# Mutating a minibinder against a Wzt C-terminal domain-containing protein

Target, a bacterial Wzt C-terminal domain-containing protein: MDIQIAALCDAATDSHGKLNILGTFDTINAGQLPAVHPQCSIALRLVFNKMEEGHKELKLTFVDEDGKLVMPSIDIPVDVQVPDDTSFISRNFIINIQQLRFERAGHFGIDIALAGHHVGSIPLLVRHTAAAQPPQDA

Starting binder, 64 residues: MKELYIEEVFEEEDITVRIFLIEDEDGKEALLIFVERKDKENGHWDIVLDVWLIPNFDIEQLRR

Predicted structure:
């Protein structure tokens, strides 16, 4: 299995197997914390070969620097079928996240696992731009 | 995914919608909606999966 595309973006759509991605980003600048990002998307395009047919679990885990979940982990059942007349098949996944909340600035990541094995990650940096002050946690 | 409540809202030949109420590690509820669409134009299964996650979902708001 190959990850052809893995990105955090403003929006994504699929047009007859063509993945459209609007505004990929790796940084959120927040004027206030906690911050709520109203809408974003994770766009994935995975390529499977004939040896990889079957039922699989795609798991997305969005974590902060301490490994704490930012949102519930997402388990996506994937049924891979590769027709006899091809050597591979591509699958698009668009995960739309509403009201994404960040308690603190820092380094975040989206871990991507397939059938229990890590296959990739998407980084995210959240910055506090208003005053460059650390959170008041003691 | 912790605790899944599976409710199939709609299923047709080309589109399947499944709605889940899930619980995160802090006990907060979230709504998870899977929309699968099959493209038959090329005679192959090109599955488009739209997943909608609504964190901090309060199911009591639906009972008003």
């Amino acid at each position: 299995m190959d990850i052809q595309i893995a990105a955090l973006c403003d929006a994504a759509t699929d047009s007859h197997g063509k993945l459209n991605i609007l505004g990929t980003f790796d940084t959120i600048n927040a004027g206030q914390l906690p911050a709520v990002h109203p809408q974003c998307s994770i766009a994935l395009r995975l390529v499977f070969n004939k040896m990889e047919e079957g039922h699989k679990e795609l798991k997305l885990t969005f974590v902060d620097e301490d490994g704490k979940l930012v949102m519930p982990s997402i388990d996506i059942p994937v049924d891979v079928q590769v027709p006899d007349d091809t050597s591979f098949i591509s699958r698009n996944f668009i995960i739309n996240i509403q009201q994404l909340r960040f308690e603190r600035a820092g380094h975040f990541g989206i871990d991507i696992a397939l059938a229990g094995h890590h296959v990739g990650s998407i980084p995210l940096l959240v910055r506090h731009t208003a005053a460059a002050q650390p959170p008041q946690d003691a | 995914m912790k605790e899944l409540y599976i409710e199939e809202v709609f299923e047709e030949e080309d589109i399947t919608v499944r709605i889940f109420l899930i619980e995160d590690e802090d006990g907060k509820e979230a709504l998870l909606i899977f929309v699968e669409r099959k493209d038959k134009e090329n005679g192959h299964w090109d599955i488009v999966l739209d997943v909608w996650l609504i964190p901090n979902f309060d199911i009591e708001q639906l009972r008003r």

The site centred on a target strand running from Arg91 to Gln98, with which the binder's fourth strand paired through backbone hydrogen bonds. Beside it lay the target's nonpolar Met71, Pro72, Ile74 and Ile76 and, toward one end, its polar Asp14 and His16. Every structure and binding outcome described here was computed, not measured.

Each round mutated the reference, the best binder so far, which was initially the starting design.

## Round 1: Ile47Lys + Leu49Gly + Pro55Asp

Binder Ile47 lay against target Arg91, Leu49 contacted target Ile76 and Phe93, and Pro55 grazed target Gln98 and Gln99. Predicted affinity was lower, and the mutations were dropped. No reliable binding pose emerged. Glycine may have loosened the pairing strand, and lysine may have been repelled by Arg91.

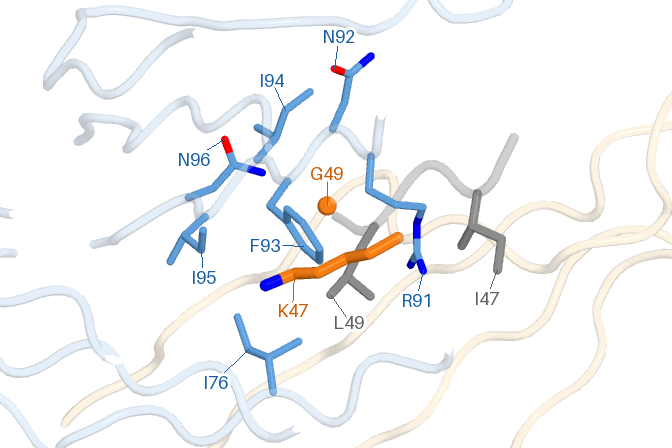
Leu49Gly and Ile47Lys overlaid on the reference pose near target Arg91 and Phe93, with old side chains gray, new ones orange and target residues blue. These views use one predicted model apiece and draw its polar contacts as dashes; some don't hold up in repeat predictions, and the text doesn't count them.

## Round 2: Leu32Tyr + Leu49Met

Binder Leu32 only brushed target Ile74, while Leu49 sat on target Ile76 and Phe93. The pair gave lower predicted affinity and was discarded. The model could not place this variant with confidence. Tyrosine may have been too bulky, or methionine too flexible to steady the strand.

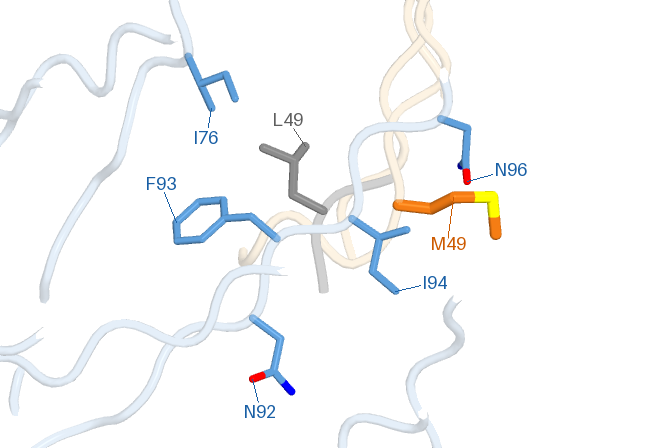
Leu49Met overlaid on the reference pose near target Ile76 and Phe93.

## Round 3: Glu25Asp + Phe34Glu + Ile54Val

Binder Glu25, in a loop, skimmed target Leu69. Phe34 rested on target Ile76, and Ile54 on target Gln98. Predicted affinity came out lower, so the starting design remained the reference. The pose was uncertain, but a plausible cause was the negative charge introduced beside the target's nonpolar Ile76 and acidic Asp75.

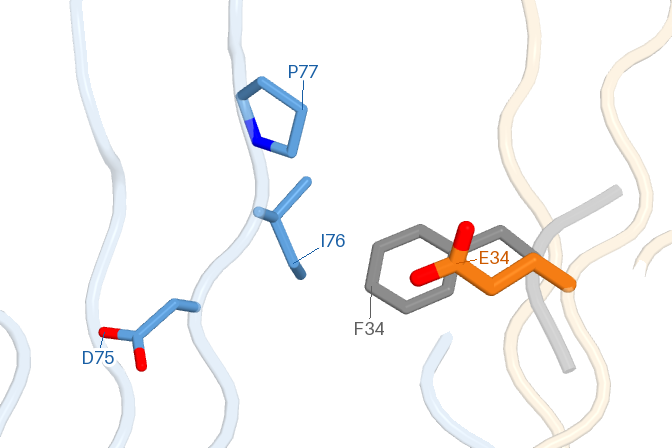
Phe34Glu beside target Asp75, Ile76 and Pro77.

## Round 4: Lys2Asn + Leu49Thr

Binder Lys2, near the N-terminus, had no steady target contact. Leu49 covered target Ile76 and Phe93, and its backbone bonded to target Ile94. Predicted affinity was higher, and this variant became the reference.

Thr49 gave up Ile76 but kept the other two contacts, adding a hydrogen bond to target Arg91 and backbone pairing with target Asn92. Binder Asp39 and Glu41 also reached target His16. Since Asn2 made no steady contact, threonine was the likelier contributor: its branched side chain favors strands and carries a hydroxyl.

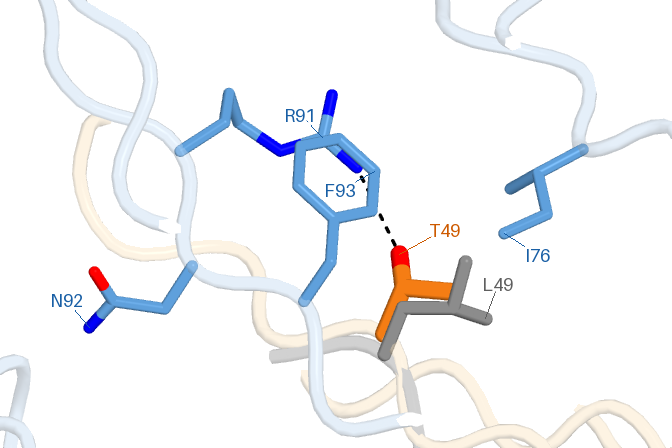
Leu49Thr among target Ile76, Arg91, Asn92 and Phe93.

## Round 5: Lys28Gly + Leu53Arg

Binder Lys28 lightly touched target Pro72. Leu53 nestled against target Met71 and Ile74, its backbone paired with target Asn96 and Gln98. Predicted affinity was much lower, and neither mutation was kept. With no dependable pose to inspect, the likeliest explanation was a long, charged arginine forced into a nonpolar patch.

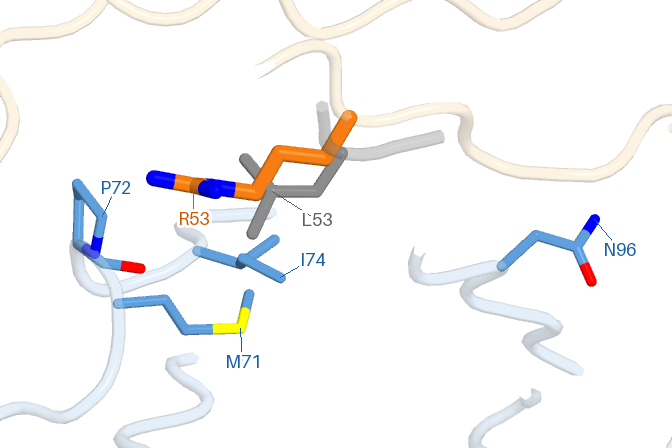
Leu53Arg near target Met71, Pro72 and Ile74.

## Round 6: Met1His + Leu53Gln

The binder's terminal Met1 leaned on target Ser73, and Leu53 on target Met71 and Ile74. This variant had lower predicted affinity and was set aside. Its placement was unresolved. Glutamine is uncharged, but its amide probably found no hydrogen-bond partner among those hydrophobic side chains.

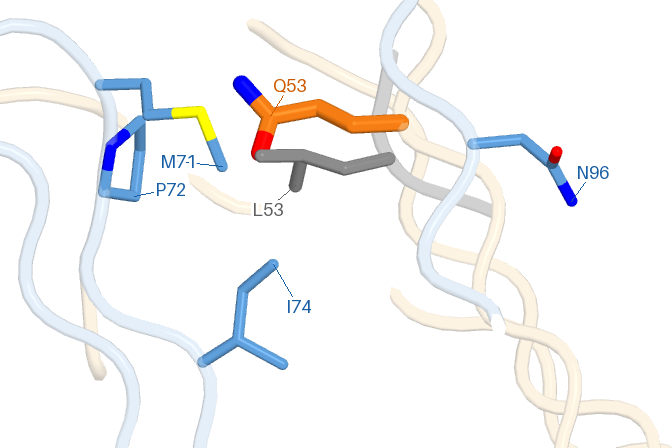
Leu53Gln near target Met71, Pro72 and Ile74.

## Round 7: Arg37Leu + Val48Pro + Val51Glu

Binder Arg37 grazed target Asp14, and Val48 lay against it. Val51, midway along the pairing strand, contacted target Ile76 and Ile95. The result was much lower predicted affinity, leaving the reference unchanged. No credible pose was found. Proline could have broken the strand, and glutamate would have buried a charge between two isoleucines.

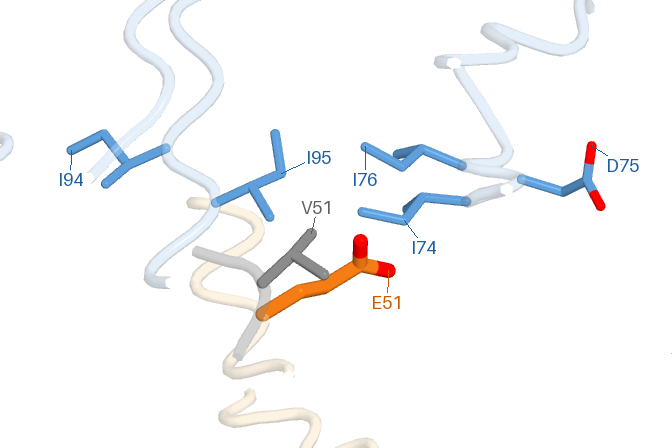
Val51Glu near target Ile74, Ile76 and Ile95.

## Round 8: Ala30Gly + Val51Ser + Ile54Gln

Binder Ala30 touched target Pro72, Val51 met target Ile76 and Ile95, and Ile54 rested on target Gln98. Predicted affinity was far lower, and the set was dropped. The binder had no well-defined position on the target. All three mutations removed nonpolar surface from strands, so the damage may have been shared.

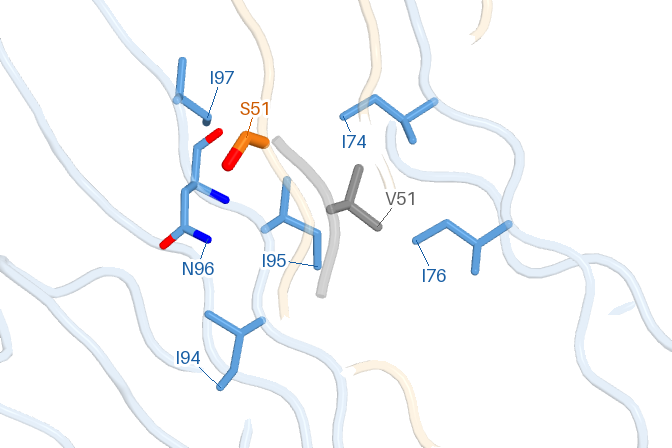
Val51Ser overlaid on the reference pose near target Ile76 and Ile95.

## Round 9: Asp50Leu + Leu53Gln

Binder Asp50 made only glancing contact with target Ile94, whereas Leu53 was tucked against target Met71 and Ile74. Much lower predicted affinity ruled the pair out, and the pose was again unreliable. Gln53 was common to this round and round 6, which suggested it was at fault, though the larger loss here was unexplained.

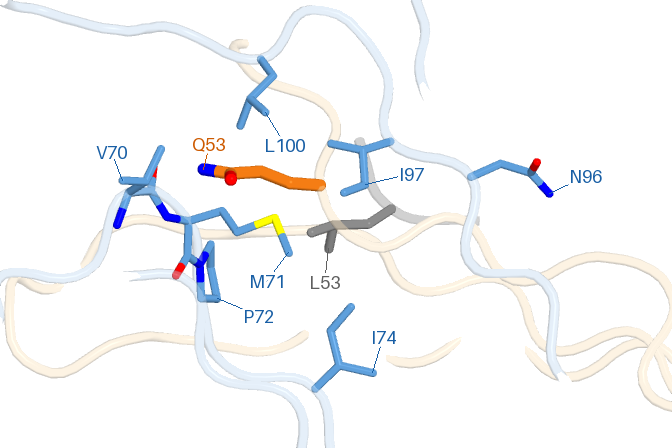
Leu53Gln overlaid on the reference pose near target Met71, Ile74 and Ile97.

## Round 10: Asn42Asp + Asp46Ala + Ile47Gln

Binder Asn42, in a loop, hydrogen-bonded to the backbone of target His16. Asp46 touched target Gly17, and Ile47 met target Arg91 through packing and a backbone hydrogen bond. Predicted affinity was essentially unchanged, and the reference stayed. None of the new residues held a steady target contact, and binder Glu41 lost its bond to His16. These peripheral contacts apparently contributed little.

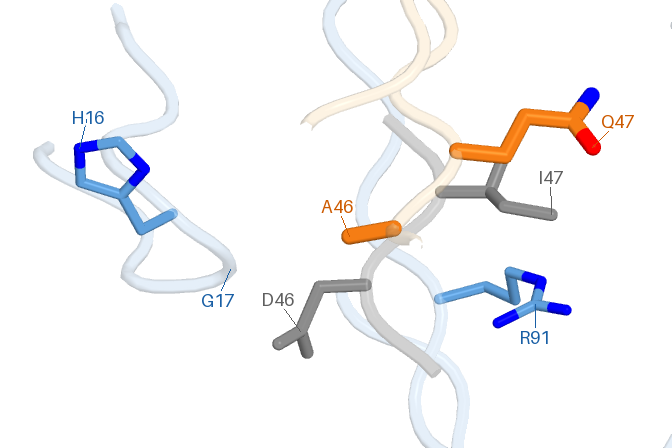
Ile47Gln and Asp46Ala near target His16, Gly17 and Arg91.

## Round 11: Asp50Asn + Val51Thr

Binder Asp50 brushed target Ile94, and Val51 bridged target Ile76 and Ile95. Predicted affinity was lower, so the pair was not kept. Asn50 gained a hydrogen bond to target Asn96. Thr51 retained its backbone pairing and Ile95 but lost Ile76. Threonine is shaped much like valine, so its hydroxyl was probably a poor substitute for a methyl in this hydrophobic spot.

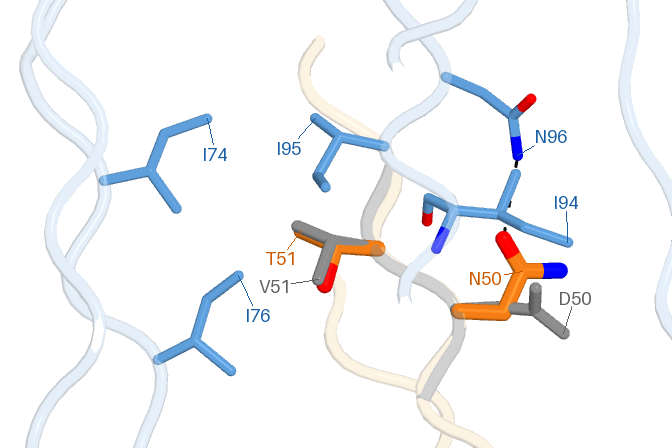
Val51Thr and Asp50Asn near target Ile76, Ile94, Ile95 and Asn96.

## Round 12: Val51His + Trp52Thr

Binder Val51 faced target Ile76 and Ile95, while Trp52, on the strand's other face, covered target Asn96 and Gln98. Predicted affinity ended up much lower, and both mutations were discarded. No trustworthy pose was obtained. Histidine was probably too large and polar for valine's place, and losing the tryptophan ring may have added to the cost.

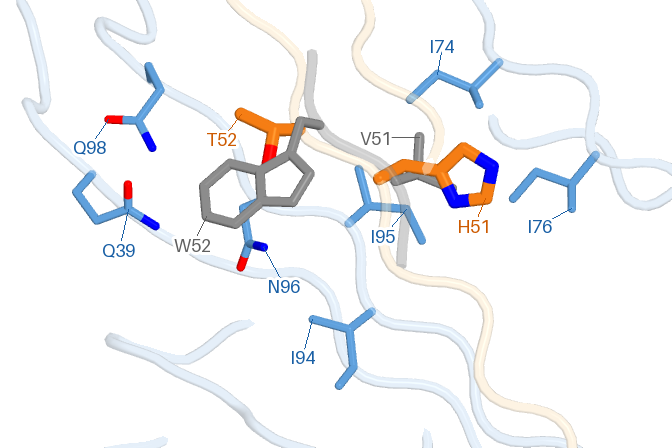
Val51His and Trp52Thr near target Ile76, Ile95, Asn96 and Gln98.

## Round 13: Val17Ile + Glu29Thr + Asp46His

Binder Val17 and Glu29, in the second and third strands, had no steady target contacts, and Asp46 touched target Gly17. With higher predicted affinity, this variant took over as the reference.

His46 lay against target His16 and Gly17 and hydrogen-bonded to target Asp14 and the Gly17 backbone. Ile17 stayed clear of the target, and Thr29 grazed target Pro72. Binder Lys28 also gained contact with target Leu69 and Val70. Replacing an acid near Asp14 with a hydrogen-bond donor plausibly helped, although it was not tested alone.

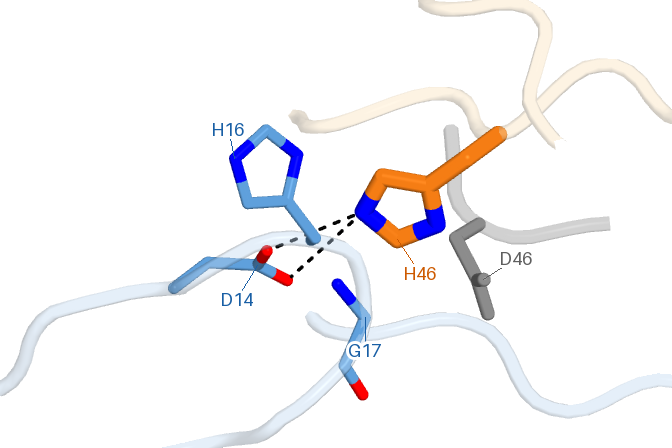
Asp46His beside target Asp14, His16 and Gly17.

## Round 14: Val48Thr + Asp50Ile + Leu53Val

Binder Val48 rested on target Asp14, and Asp50 skimmed target Ile94. Leu53 contacted target Met71, Ile74 and Ile97. Predicted affinity was higher, and all three mutations were carried forward.

Thr48 hydrogen-bonded to Asp14 and touched target Asn92, while Ile50 settled onto Ile94. Val53 lost Met71 but kept both isoleucines and its backbone pairing. Binder Arg37 formed a salt bridge with Asp14, though His46 lost its bond there and Asp39 came close to that like charge. Each new side chain favors strands and seemed to match its neighbors' polarity, so credit could not be assigned to one.

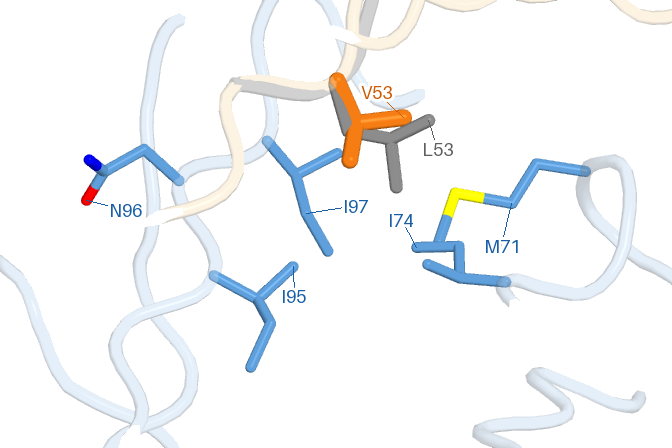
Leu53Val near target Met71, Ile74 and Ile97.

## Round 15: Phe34Tyr + Asp39Asn + Pro55Ile

Binder Phe34 lay over target Asp75 and Ile76, Asp39 sat near target Asp14, and Pro55 contacted target Met71 and Ile97. The trio had lower predicted affinity and was dropped.

Tyr34 added a hydrogen bond to the Asp75 backbone, and Asn39 removed the like-charge pairing. Ile55 extended the backbone pairing at target Gln98 and reached target Gln99 and Leu100, but left Ile97. Binder Lys28 lost target Pro72. These mostly favorable-looking changes did not explain the outcome.

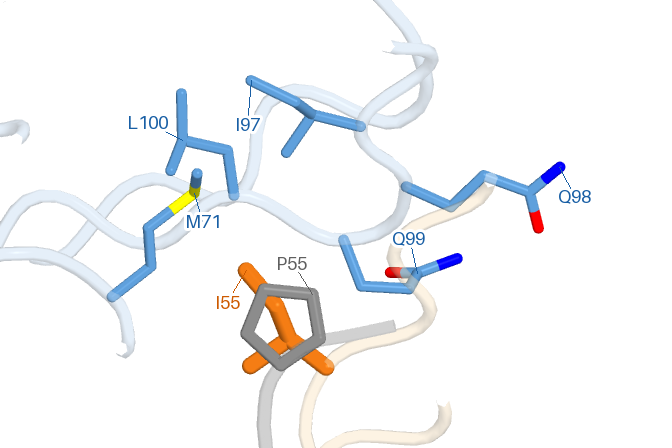
Pro55Ile near target Met71, Ile97, Gln98, Gln99 and Leu100.

## Round 16: Leu32Ile + Glu41Met

Binder Leu32 had no steady target contact at this stage, and Glu41 just reached target His16. Predicted affinity stayed about level, so the reference was retained. Ile32 brushed target Ile74, Met41 lay against His16, and binder Phe34 picked up target Pro77. The additions were perhaps too peripheral to matter.

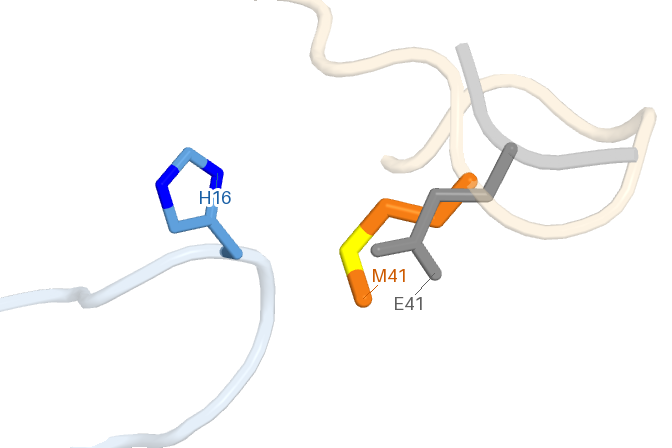
Glu41Met beside target His16.

## Round 17: Phe34Ile + Ile54Tyr

Binder Phe34 covered target Asp75 and Ile76, and Ile54 leaned on target Gln98. Higher predicted affinity made this variant the new reference.

Ile34 only grazed target Asp75 and Pro77, while Tyr54 kept the Gln98 contact. Binder Arg18 came to rest on Pro77, and Asn2 hydrogen-bonded to the backbone of target Ser73. The smaller isoleucine may have let the surfaces settle together, or the tyrosine ring may have suited glutamine's flat amide. The contacts did not decide between them.

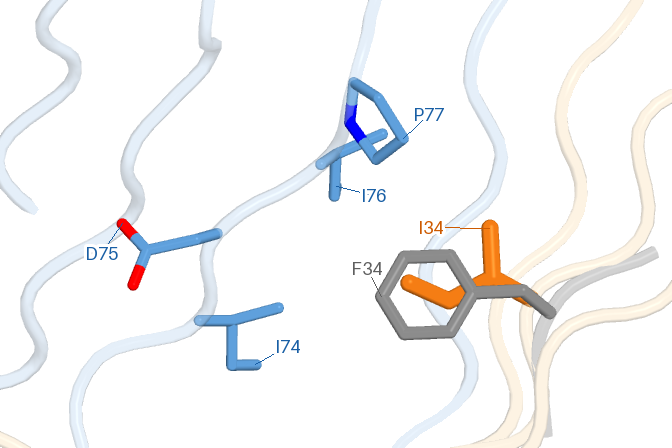
Phe34Ile near target Asp75, Ile76 and Pro77.

## The final design

The best design came from round 17 and combined the mutations of rounds 4, 13, 14 and 17. Its interface was confidently modelled, and its predicted affinity was much higher than that of the start.

Final binder: MNELYIEEVFEEEDITIRIFLIEDEDGKTALLIIVERKDKENGHWHITTIVWVYPNFDIEQLRR

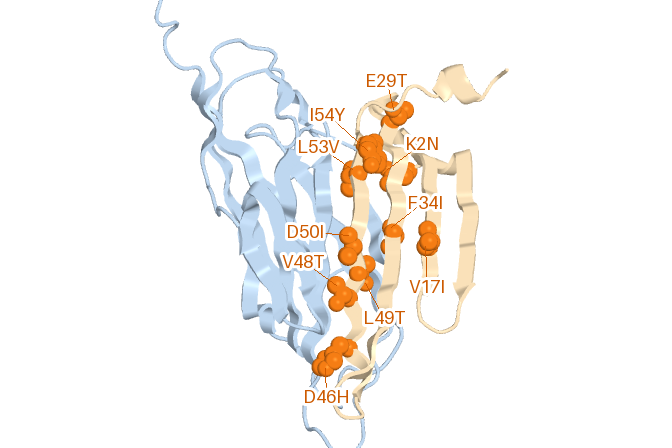
The final complex, with the target pale blue, the binder pale orange and side chains that differ from the start as orange spheres.

## What the target wants

The predictions favored an unbroken binder strand, with positions 49, 51 and 53 pairing with target Asn92, Ile94, Asn96 and Gln98. Small hydrophobic side chains suited the center: valine at 51 against target Ile76 and Ile95, and valine or leucine at 53 against target Ile74 and Ile97. On the strand's other face, the best design carried Ile50, Trp52 and Tyr54.

Toward the polar end, the models favored hydrogen-bonding side chains: binder Thr49 for target Arg91, Thr48 and Arg37 for target Asp14, and His46 by target His16 and Gly17. Binder position 34 accepted a nonpolar residue without needing a ring.

Every variant with a polar or charged residue at 51 or 53 had lower predicted affinity, as did those putting glycine or proline into the pairing strand, so these are the changes to avoid. Mutations were always made in groups, which leaves each single-position preference an inference.